# Reading a nanobody interface on a YCII-related protein

The target is a YCII-related domain-containing protein, and the sequence shown may be a single domain of it. Its site is made mainly of two helices and their neighbouring loops, with nonpolar side chains lying among exposed backbone and charged groups.

Target sequence: MFIVTITYTQPIEAIEARTVEHRAWLDQHVASGLIIAAGPMVPRTGGILVVRSGGTKEELETLLKDDPFQVHGLADYTVTEFKAGKLNAALAEFA

Starting binder, a nanobody of 112 residues: EVQLVESGGGLVQAGGSLRLSCVASGIDVSKNNMAWYRQPPGNERDWVATIFGSMIAEADSVKGRFTVSRDNAKNTLYLQMNSLEPEDTATYYCWDQKNNIWGQGTLVTVSS

Backbone model:
């Protein structure tokens, strides 16, 4: 599975100007089964994506280049892969 | 210009099998997040299966019966549909996430 850490590098006003596009992009990937969960950090200095297993880190990094926040240079992205050695049964299909 | 063309739909008896094809042009199916959706008569489009690179995801309702795959040399996406049931009756659409482009659809009718 993957954790994507999005760290804002521009003022919140610039982030908010692209938030509708960014959320529409996220909605497509949540609906099509790639993204398990996505949302802003608390406090809002960025966002977190939880991504299902099965792909490679490189494939995911390529996909993330199409995120409106990355297209407009608004954030830095870090992809961390982990093995879900402990997993709640509700998430079994994503491992 | 991006185009997706589905084929392989038809009438099949319950328990039967079909393979749908989606021939793409203007994109590389090996590099895009690609999916199959279906629209039952009188209903909304429902997600069926996704392929992106090495990743495959399937809706719970089709898991174990449907398999998504692709042939990169032919730039073609497939949906192998086994153990078909009358509730699988729908128009099946190929989708390219990057461009948000749909094919014209191919009708699958499963008779009891």
């Amino acid at each position: 599975m993957f954790i994507v850490t999005i760290t804002y590098t521009q003022p919140i006003e610039a982030i908010e100007a692209r938030t509708v596009e960014h959320r529409a992009w996220l909605d497509q990937h949540v609906a099509s089964g790639l993204i398990i969960a996505a949302g802003p950090m608390v406090p809002r200095t960025g966002g977190i994506l939880v991504v299902r297993s099965g792909g490679t880190k490189e494939e995911l990094e390529t996909l993330l280049k199409d995120d409106p926040f990355q297209v407009h240079g608004l954030a830095d992205y870090t992809v961390t892969e982990f093995k879900a050695g402990k997993l709640n049964a509700a998430l079994a299909e994503f491992a | 210009e991006v185009q997706l063309v589905e084929s392989g739909g038809g009438l099949v008896q319950a328990g039967g099998s079909l393979r749908l094809s989606c021939v793409a042009s203007g994109i590389d199916v090996s590099k895009n997040n690609m999916a199959w959706y279906r629209q039952p008569p009188g209903n909304e489009r429902d997600w069926v299966a996704t392929i992106f690179g090495s990743m495959i995801a399937e809706a719970d309702s089709v898991k174990g019966r449907f398999t998504v795959s692709r042939d990169n040399a032919k730039n073609t996406l497939y949906l192998q549909m086994n153990s078909l049931e009358p509730e699988d009756t729908a128009t099946y659409y190929c989708w390219d996430q990057k461009n948000n482009i749909w094919g014209q659809g191919t009708l699958v009718t499963v008779s009891s």

Every structure and outcome here comes from computed predictions of the interface, and no affinity has been measured. Numbering runs sequentially along each chain, without an antibody scheme. Each trial mutates the binder and is compared with the reference, meaning the best design so far.

At the start, the binder's CDR2 loop lies against target Leu34, Arg52, Gly54, Glu59 and Leu63. Its framework meets target Ser32 and Gly33, while CDR1 and CDR3 reach the target helix carrying Gln28 and His29.

## CDR2 beside target Arg52 and Glu59

What happens when a methyl group in CDR2 becomes an aromatic side chain, through p.Ala57Phe? Predicted affinity decreases, and the starting design remains the reference. Binder Ala57 touches only target Arg52, whereas the phenylalanine also reaches Gly33 and Leu34. Meanwhile, binder Met55 loses target Arg52 and picks up Gly55. The ring may be gaining its contacts at the expense of a neighbour's fit.

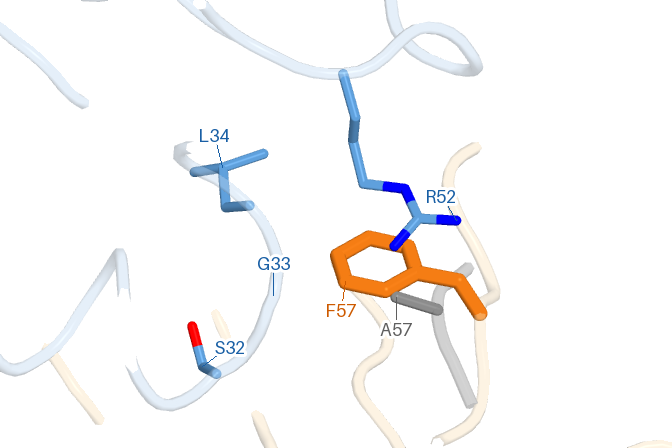
Binder p.Ala57Phe is shown with the old side chain in gray, the new one in orange, and target Ser32, Gly33, Leu34 and Arg52 in blue. In every panel, a dashed line is a polar contact in that particular model; the text follows the consensus of the predictions, so the two can differ.

How does the loop respond to an acid, with p.Ser54Asp? This mutation is expected to hurt badly, so serine stays. Binder Ser54 hydrogen-bonds to target Glu59 through both its backbone and its side chain. The variant cannot be placed reliably on the target, but a plausible cause is that aspartate replaces a hydrogen-bond donor with a negative charge facing another.

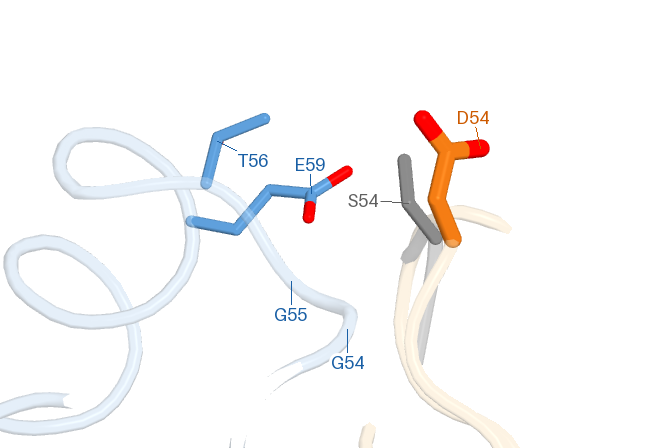
Binder p.Ser54Asp is laid onto the reference pose, beside target Gly54, Gly55, Thr56 and Glu59.

What about the same acid one position earlier, p.Gly53Asp? Predicted affinity decreases sharply, and the mutation is dropped. Binder Gly53 only grazes target Glu59, and the variant yields no trustworthy arrangement to inspect. Charge repulsion is one candidate explanation, and the addition of a side chain where there was none is another.

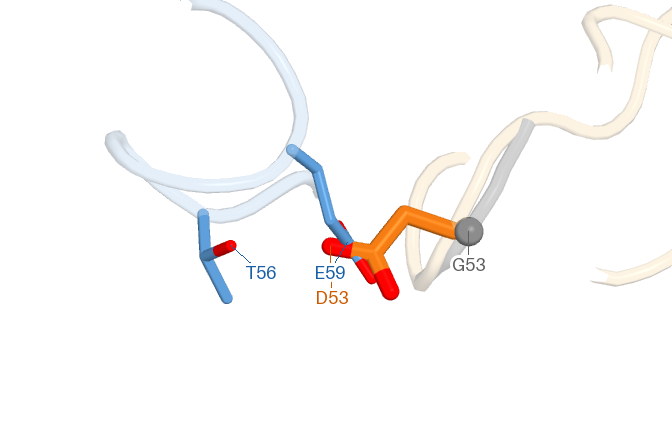
Binder p.Gly53Asp is overlaid on the reference pose, with target Thr56 and Glu59.

And the opposite charge, p.Gly53Lys? It too is predicted to diminish binding greatly, leaving glycine in place. Lysine could in principle pair with target Glu59, yet no dependable complex emerges. Since both charges fare poorly, repulsion cannot be the whole story. The loop probably needs glycine's small size or its unusual backbone freedom.

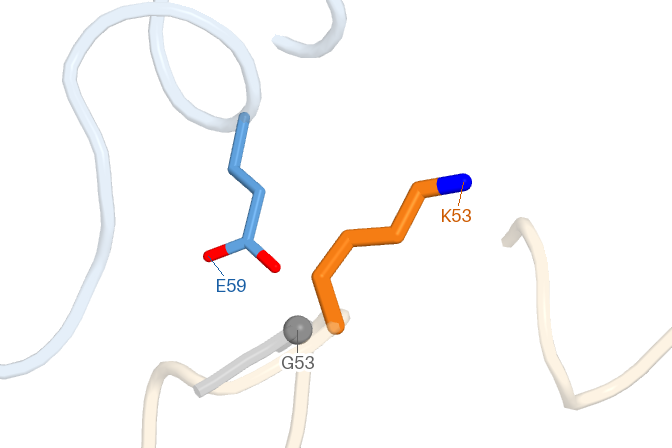
Binder p.Gly53Lys appears next to target Glu59.

## The loops facing the target helices

In CDR1, what comes of exchanging an amide for an acid, with p.Asn33Asp? The result is a large decrease in predicted affinity, and the reference is unchanged. Binder Asn33 rests against target His29 and hydrogen-bonds to it. Aspartate has nearly the same shape, so its charge is the likely difficulty, although the variant's position is too uncertain to show this.

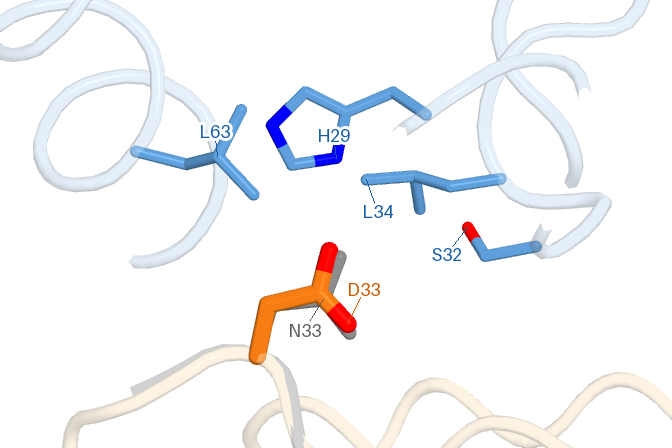
Binder p.Asn33Asp is drawn with target His29, Ser32, Leu34 and Leu63.

What do two leucines in CDR2, p.Phe52Leu and p.Ile56Leu, do together? They are expected to hurt severely, and neither is kept. Binder Phe52 lies against target Glu59 and Leu63, while binder Ile56 has no consistent target contact. Losing the broad ring is a reasonable suspect, but with two mutations and no reliable model of their contacts, the blame cannot be assigned.

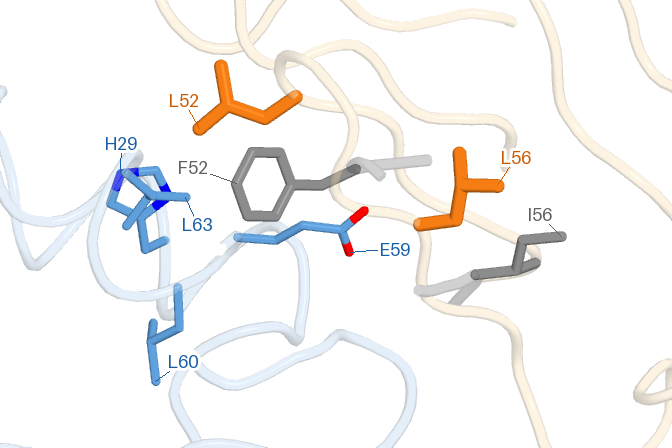
Binder p.Phe52Leu and p.Ile56Leu are shown with target His29, Glu59, Leu60 and Leu63.

Over in CDR3, how does p.Asn100His fare? Predicted affinity decreases steeply, so asparagine remains. Binder Asn100 merely brushes target Gln28, and the histidine variant has no well-defined placement. That faint contact does not explain so large a loss.

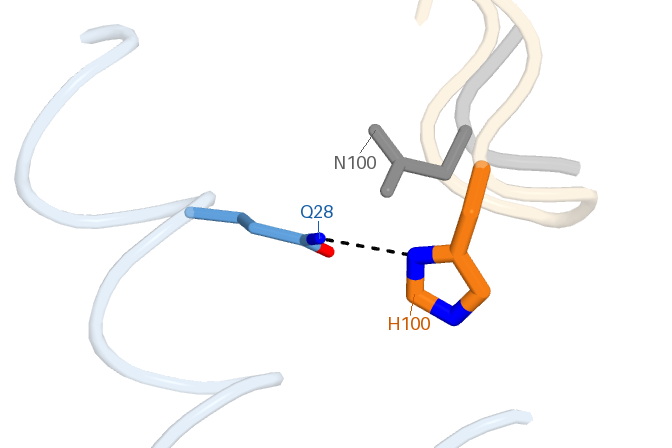
Binder p.Asn100His is pictured near target Gln28.

## CDR2 and the surface around target Leu34

What if binder position 54 takes a branched, nonpolar side chain, as in p.Ser54Ile? The mutation is predicted to diminish binding and is set aside. Isoleucine lacks the hydroxyl that serine offers to target Glu59, and its own contacts cannot be read with confidence. Together with the aspartate result, this suggests that the position suits a small, neutral hydrogen-bond donor.

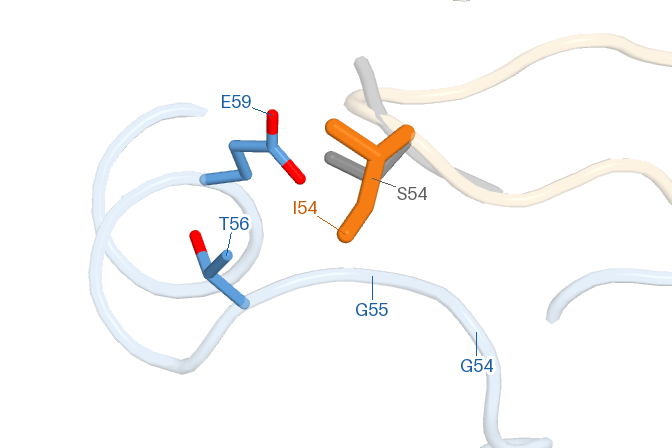
Binder p.Ser54Ile is superimposed on the reference pose, near target Gly54, Gly55, Thr56 and Glu59.

Next door, what follows from trading a flexible chain for a ring, with p.Met55Phe? Predicted affinity increases, and this variant becomes the reference. Binder Met55 touches target Leu34, Arg52 and Gly54, whereas Phe55 touches target Phe2, Leu34, Arg52, Ser53 and Gly55. Elsewhere, binder Phe52 gains target Leu34, and binder Lys98 loses target Asp66. A flat, nonpolar ring seems to cover this patch of hydrophobic side chains and loop backbone more fully than methionine does.

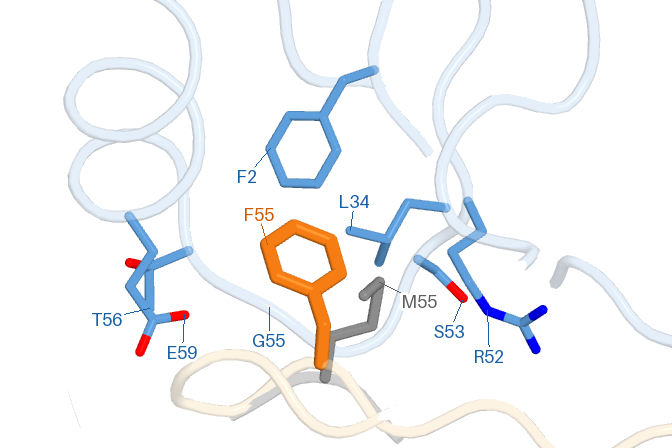
Binder p.Met55Phe is shown among target Phe2, Leu34, Arg52, Ser53 and Gly55.

With binder Phe55 in place, what does p.Ala57Phe do? This time it is expected to help, and it joins the reference. As before, the ring keeps alanine's contact with target Arg52 and adds Gly33 and Leu34. Binder Asp60 now touches target Glu93, while binder Phe52 gives up target Leu34.

The ring at position 57 meets the same residues as in the first trial, so its own contacts do not explain the reversal. The two backgrounds differ only at binder position 55, where phenylalanine may accommodate a bulky neighbour better than methionine. A mutation's effect can depend on the sequence around it.

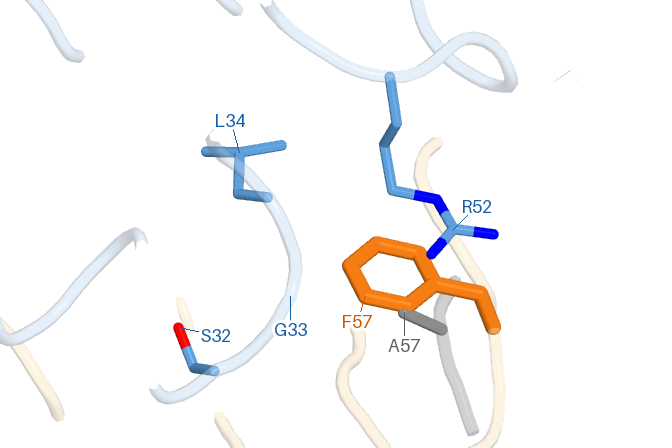
Binder p.Ala57Phe is drawn beside target Ser32, Gly33, Leu34 and Arg52.

How do p.Asn33Leu in CDR1 and p.Phe52Tyr in CDR2 behave as a pair? They are predicted to boost binding, and both are carried forward. Binder position 33 surrenders its hydrogen bond to target His29 and, as leucine, leans on target Leu63. Binder Tyr52 preserves the ring's contacts with target Glu59 and Leu63 and adds hydrogen bonds to the backbone of both. Binder Phe55 also reaches target Leu60. Extra nonpolar contact and a well-placed hydroxyl could each contribute, but neither mutation is tested alone.

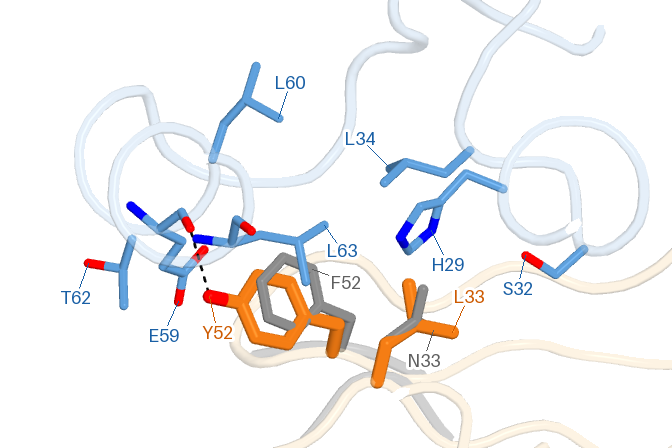
Binder p.Asn33Leu and p.Phe52Tyr appear with target His29, Glu59, Leu60, Thr62 and Leu63.

What does a smaller, polar ring bring, through p.Phe55His? It brings a large decrease in predicted affinity, so phenylalanine stays. In the reference, binder Phe55 contacts target Phe2, Leu34 and Leu60, along with the loop from Ser53 to Gly55. Histidine sits against target Arg52, Gly54 and Gly55 and hydrogen-bonds to the backbone of Ser53, but it loses all three hydrophobic partners. The new bond apparently cannot repay that loss.

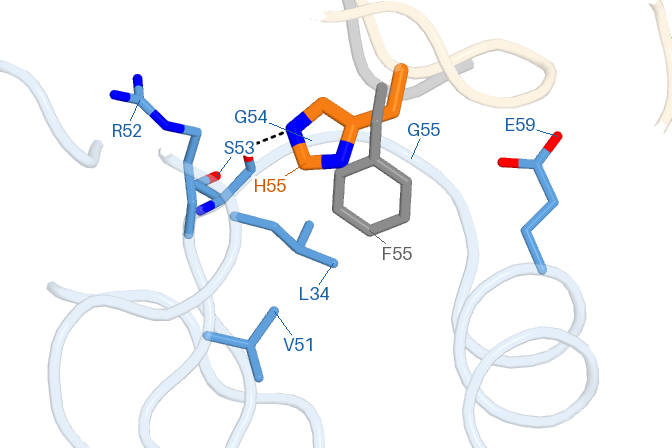
Binder p.Phe55His is pictured with target Leu34, Val51, Arg52, Ser53, Gly54 and Gly55.

## The framework at target Ser32

Outside the CDRs, what is the effect of p.Thr50Glu? It is expected to hurt greatly, and threonine is retained. Binder Thr50 hydrogen-bonds to the backbone of target Ser32. Glutamate still makes a hydrogen bond to that residue, but binder Trp47 loses its own bond to the Ser32 backbone, as well as its contacts with target Ala31 and Gly33. The longer, charged side chain probably disturbs the close approach that the tryptophan needs.

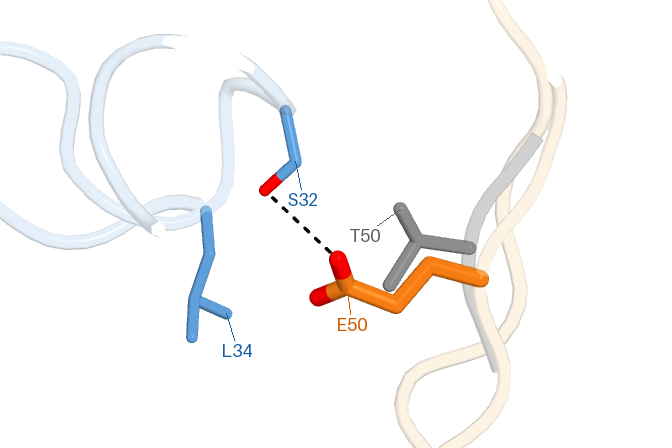
Binder p.Thr50Glu is shown near target Ser32 and Leu34.

## CDR2 and CDR3 across the site

What happens when p.Gly53Asp is combined with p.Phe55Met? Predicted affinity decreases markedly, and the reference stands. Where binder Gly53 scarcely meets target Glu59, aspartate presses against it and brings two negative charges together. Binder Met55 contacts target Gly54, Gly55, Glu59 and Leu60, but lacks the ring's contacts with Phe2, Leu34 and Ser53. Binder Trp47 also loses target Ala31, and binder Phe57 loses target Gly33. Earlier single mutations favor both glycine and phenylalanine, so both changes may contribute, in unknown shares.

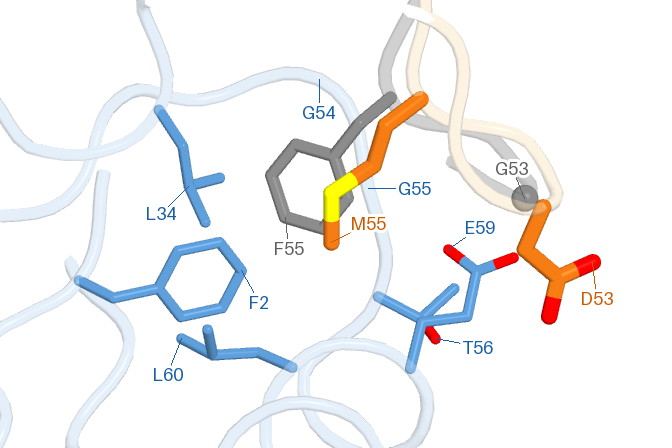
Binder p.Gly53Asp and p.Phe55Met are drawn with target Phe2, Leu34, Gly54, Gly55, Glu59 and Leu60.

How does p.Phe55Tyr fare alongside p.Asn100His? The pair is predicted to diminish binding, and neither is adopted. Binder Tyr55 keeps target Leu34 and the loop from Ser53 to Gly55 and adds Arg52, but loses Phe2 and Leu60. Binder His100 turns a glancing contact with target Gln28 into a hydrogen bond, and binder Lys63 is no longer near the like charge of target Arg52. The tyrosine hydroxyl may suit the nonpolar patch poorly. However, p.Asn100His alone is expected to hurt the starting design, so tyrosine cannot be singled out.

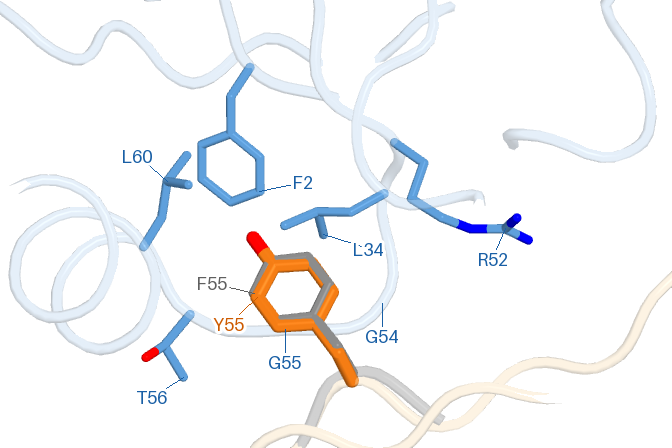
Binder p.Phe55Tyr appears among target Phe2, Leu34, Arg52, Gly54, Gly55 and Leu60.

What does a small, polar side chain do at binder position 57, with p.Phe57Ser? Predicted affinity decreases by a wide margin, and the ring is kept. Serine retains target Arg52 but no longer reaches Gly33 or Leu34. Binder Phe55 exchanges target Gly54 for Arg52, binder Asp60 stops touching target Glu93, and binder Lys63 no longer lies close to target Arg52. Uncovering Gly33 and Leu34 likely costs more than any relief from separating those positive charges.

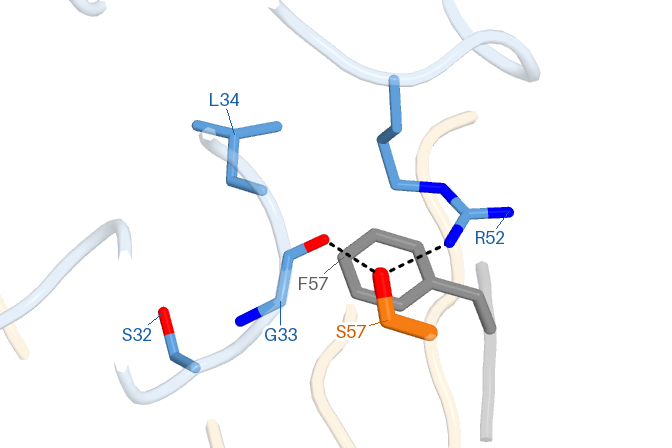
Binder p.Phe57Ser is shown beside target Ser32, Gly33, Leu34 and Arg52.

## The interface as a whole

The best design carries p.Asn33Leu, p.Phe52Tyr, p.Met55Phe and p.Ala57Phe. Its predicted affinity is far above that of the starting design, and its interface is modelled with confidence.

Final binder sequence: EVQLVESGGGLVQAGGSLRLSCVASGIDVSKNLMAWYRQPPGNERDWVATIYGSFIFEADSVKGRFTVSRDNAKNTLYLQMNSLEPEDTATYYCWDQKNNIWGQGTLVTVSS

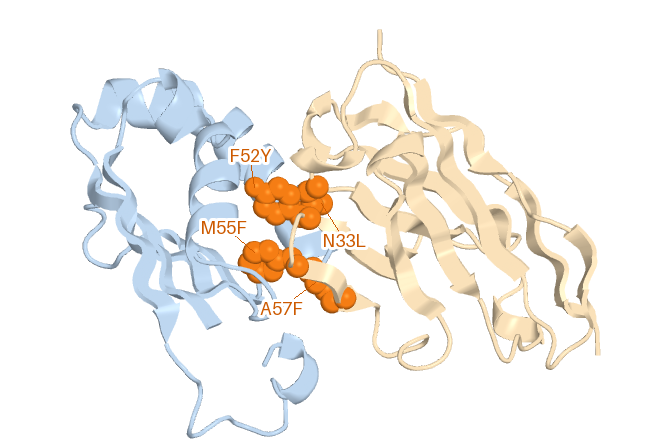
The whole final complex is shown with the target in pale blue, the binder in pale orange, and side chains that differ from the start as orange spheres.

So what does this target want from a binder? The predictions favor an aromatic CDR2. Binder Phe55 supplies a nonpolar ring for target Phe2, Leu34 and Leu60, and once it is present, a second ring at position 57 usefully covers target Gly33, Leu34 and Arg52. Binder Tyr52 and Leu33 are favored as a pair, combining backbone hydrogen bonds with nonpolar contact around target Leu63.

Around these, the predictions favor keeping small binder residues: Gly53 in the loop, Ser54 bonding to target Glu59, and Thr50 sharing the target Ser32 backbone with binder Trp47. In CDR3, Trp95 lies on target Gln28, and Gln97 hydrogen-bonds to target Gln28 and His29, though no trial varies either.

The predictions argue against acids at binder positions 33, 50 and 54, either charge at 53, isoleucine at 54 and histidine alone at 100. They also disfavor histidine at 55 and serine at 57, polar replacements that give up contact with the hydrophobic surface around target Leu34.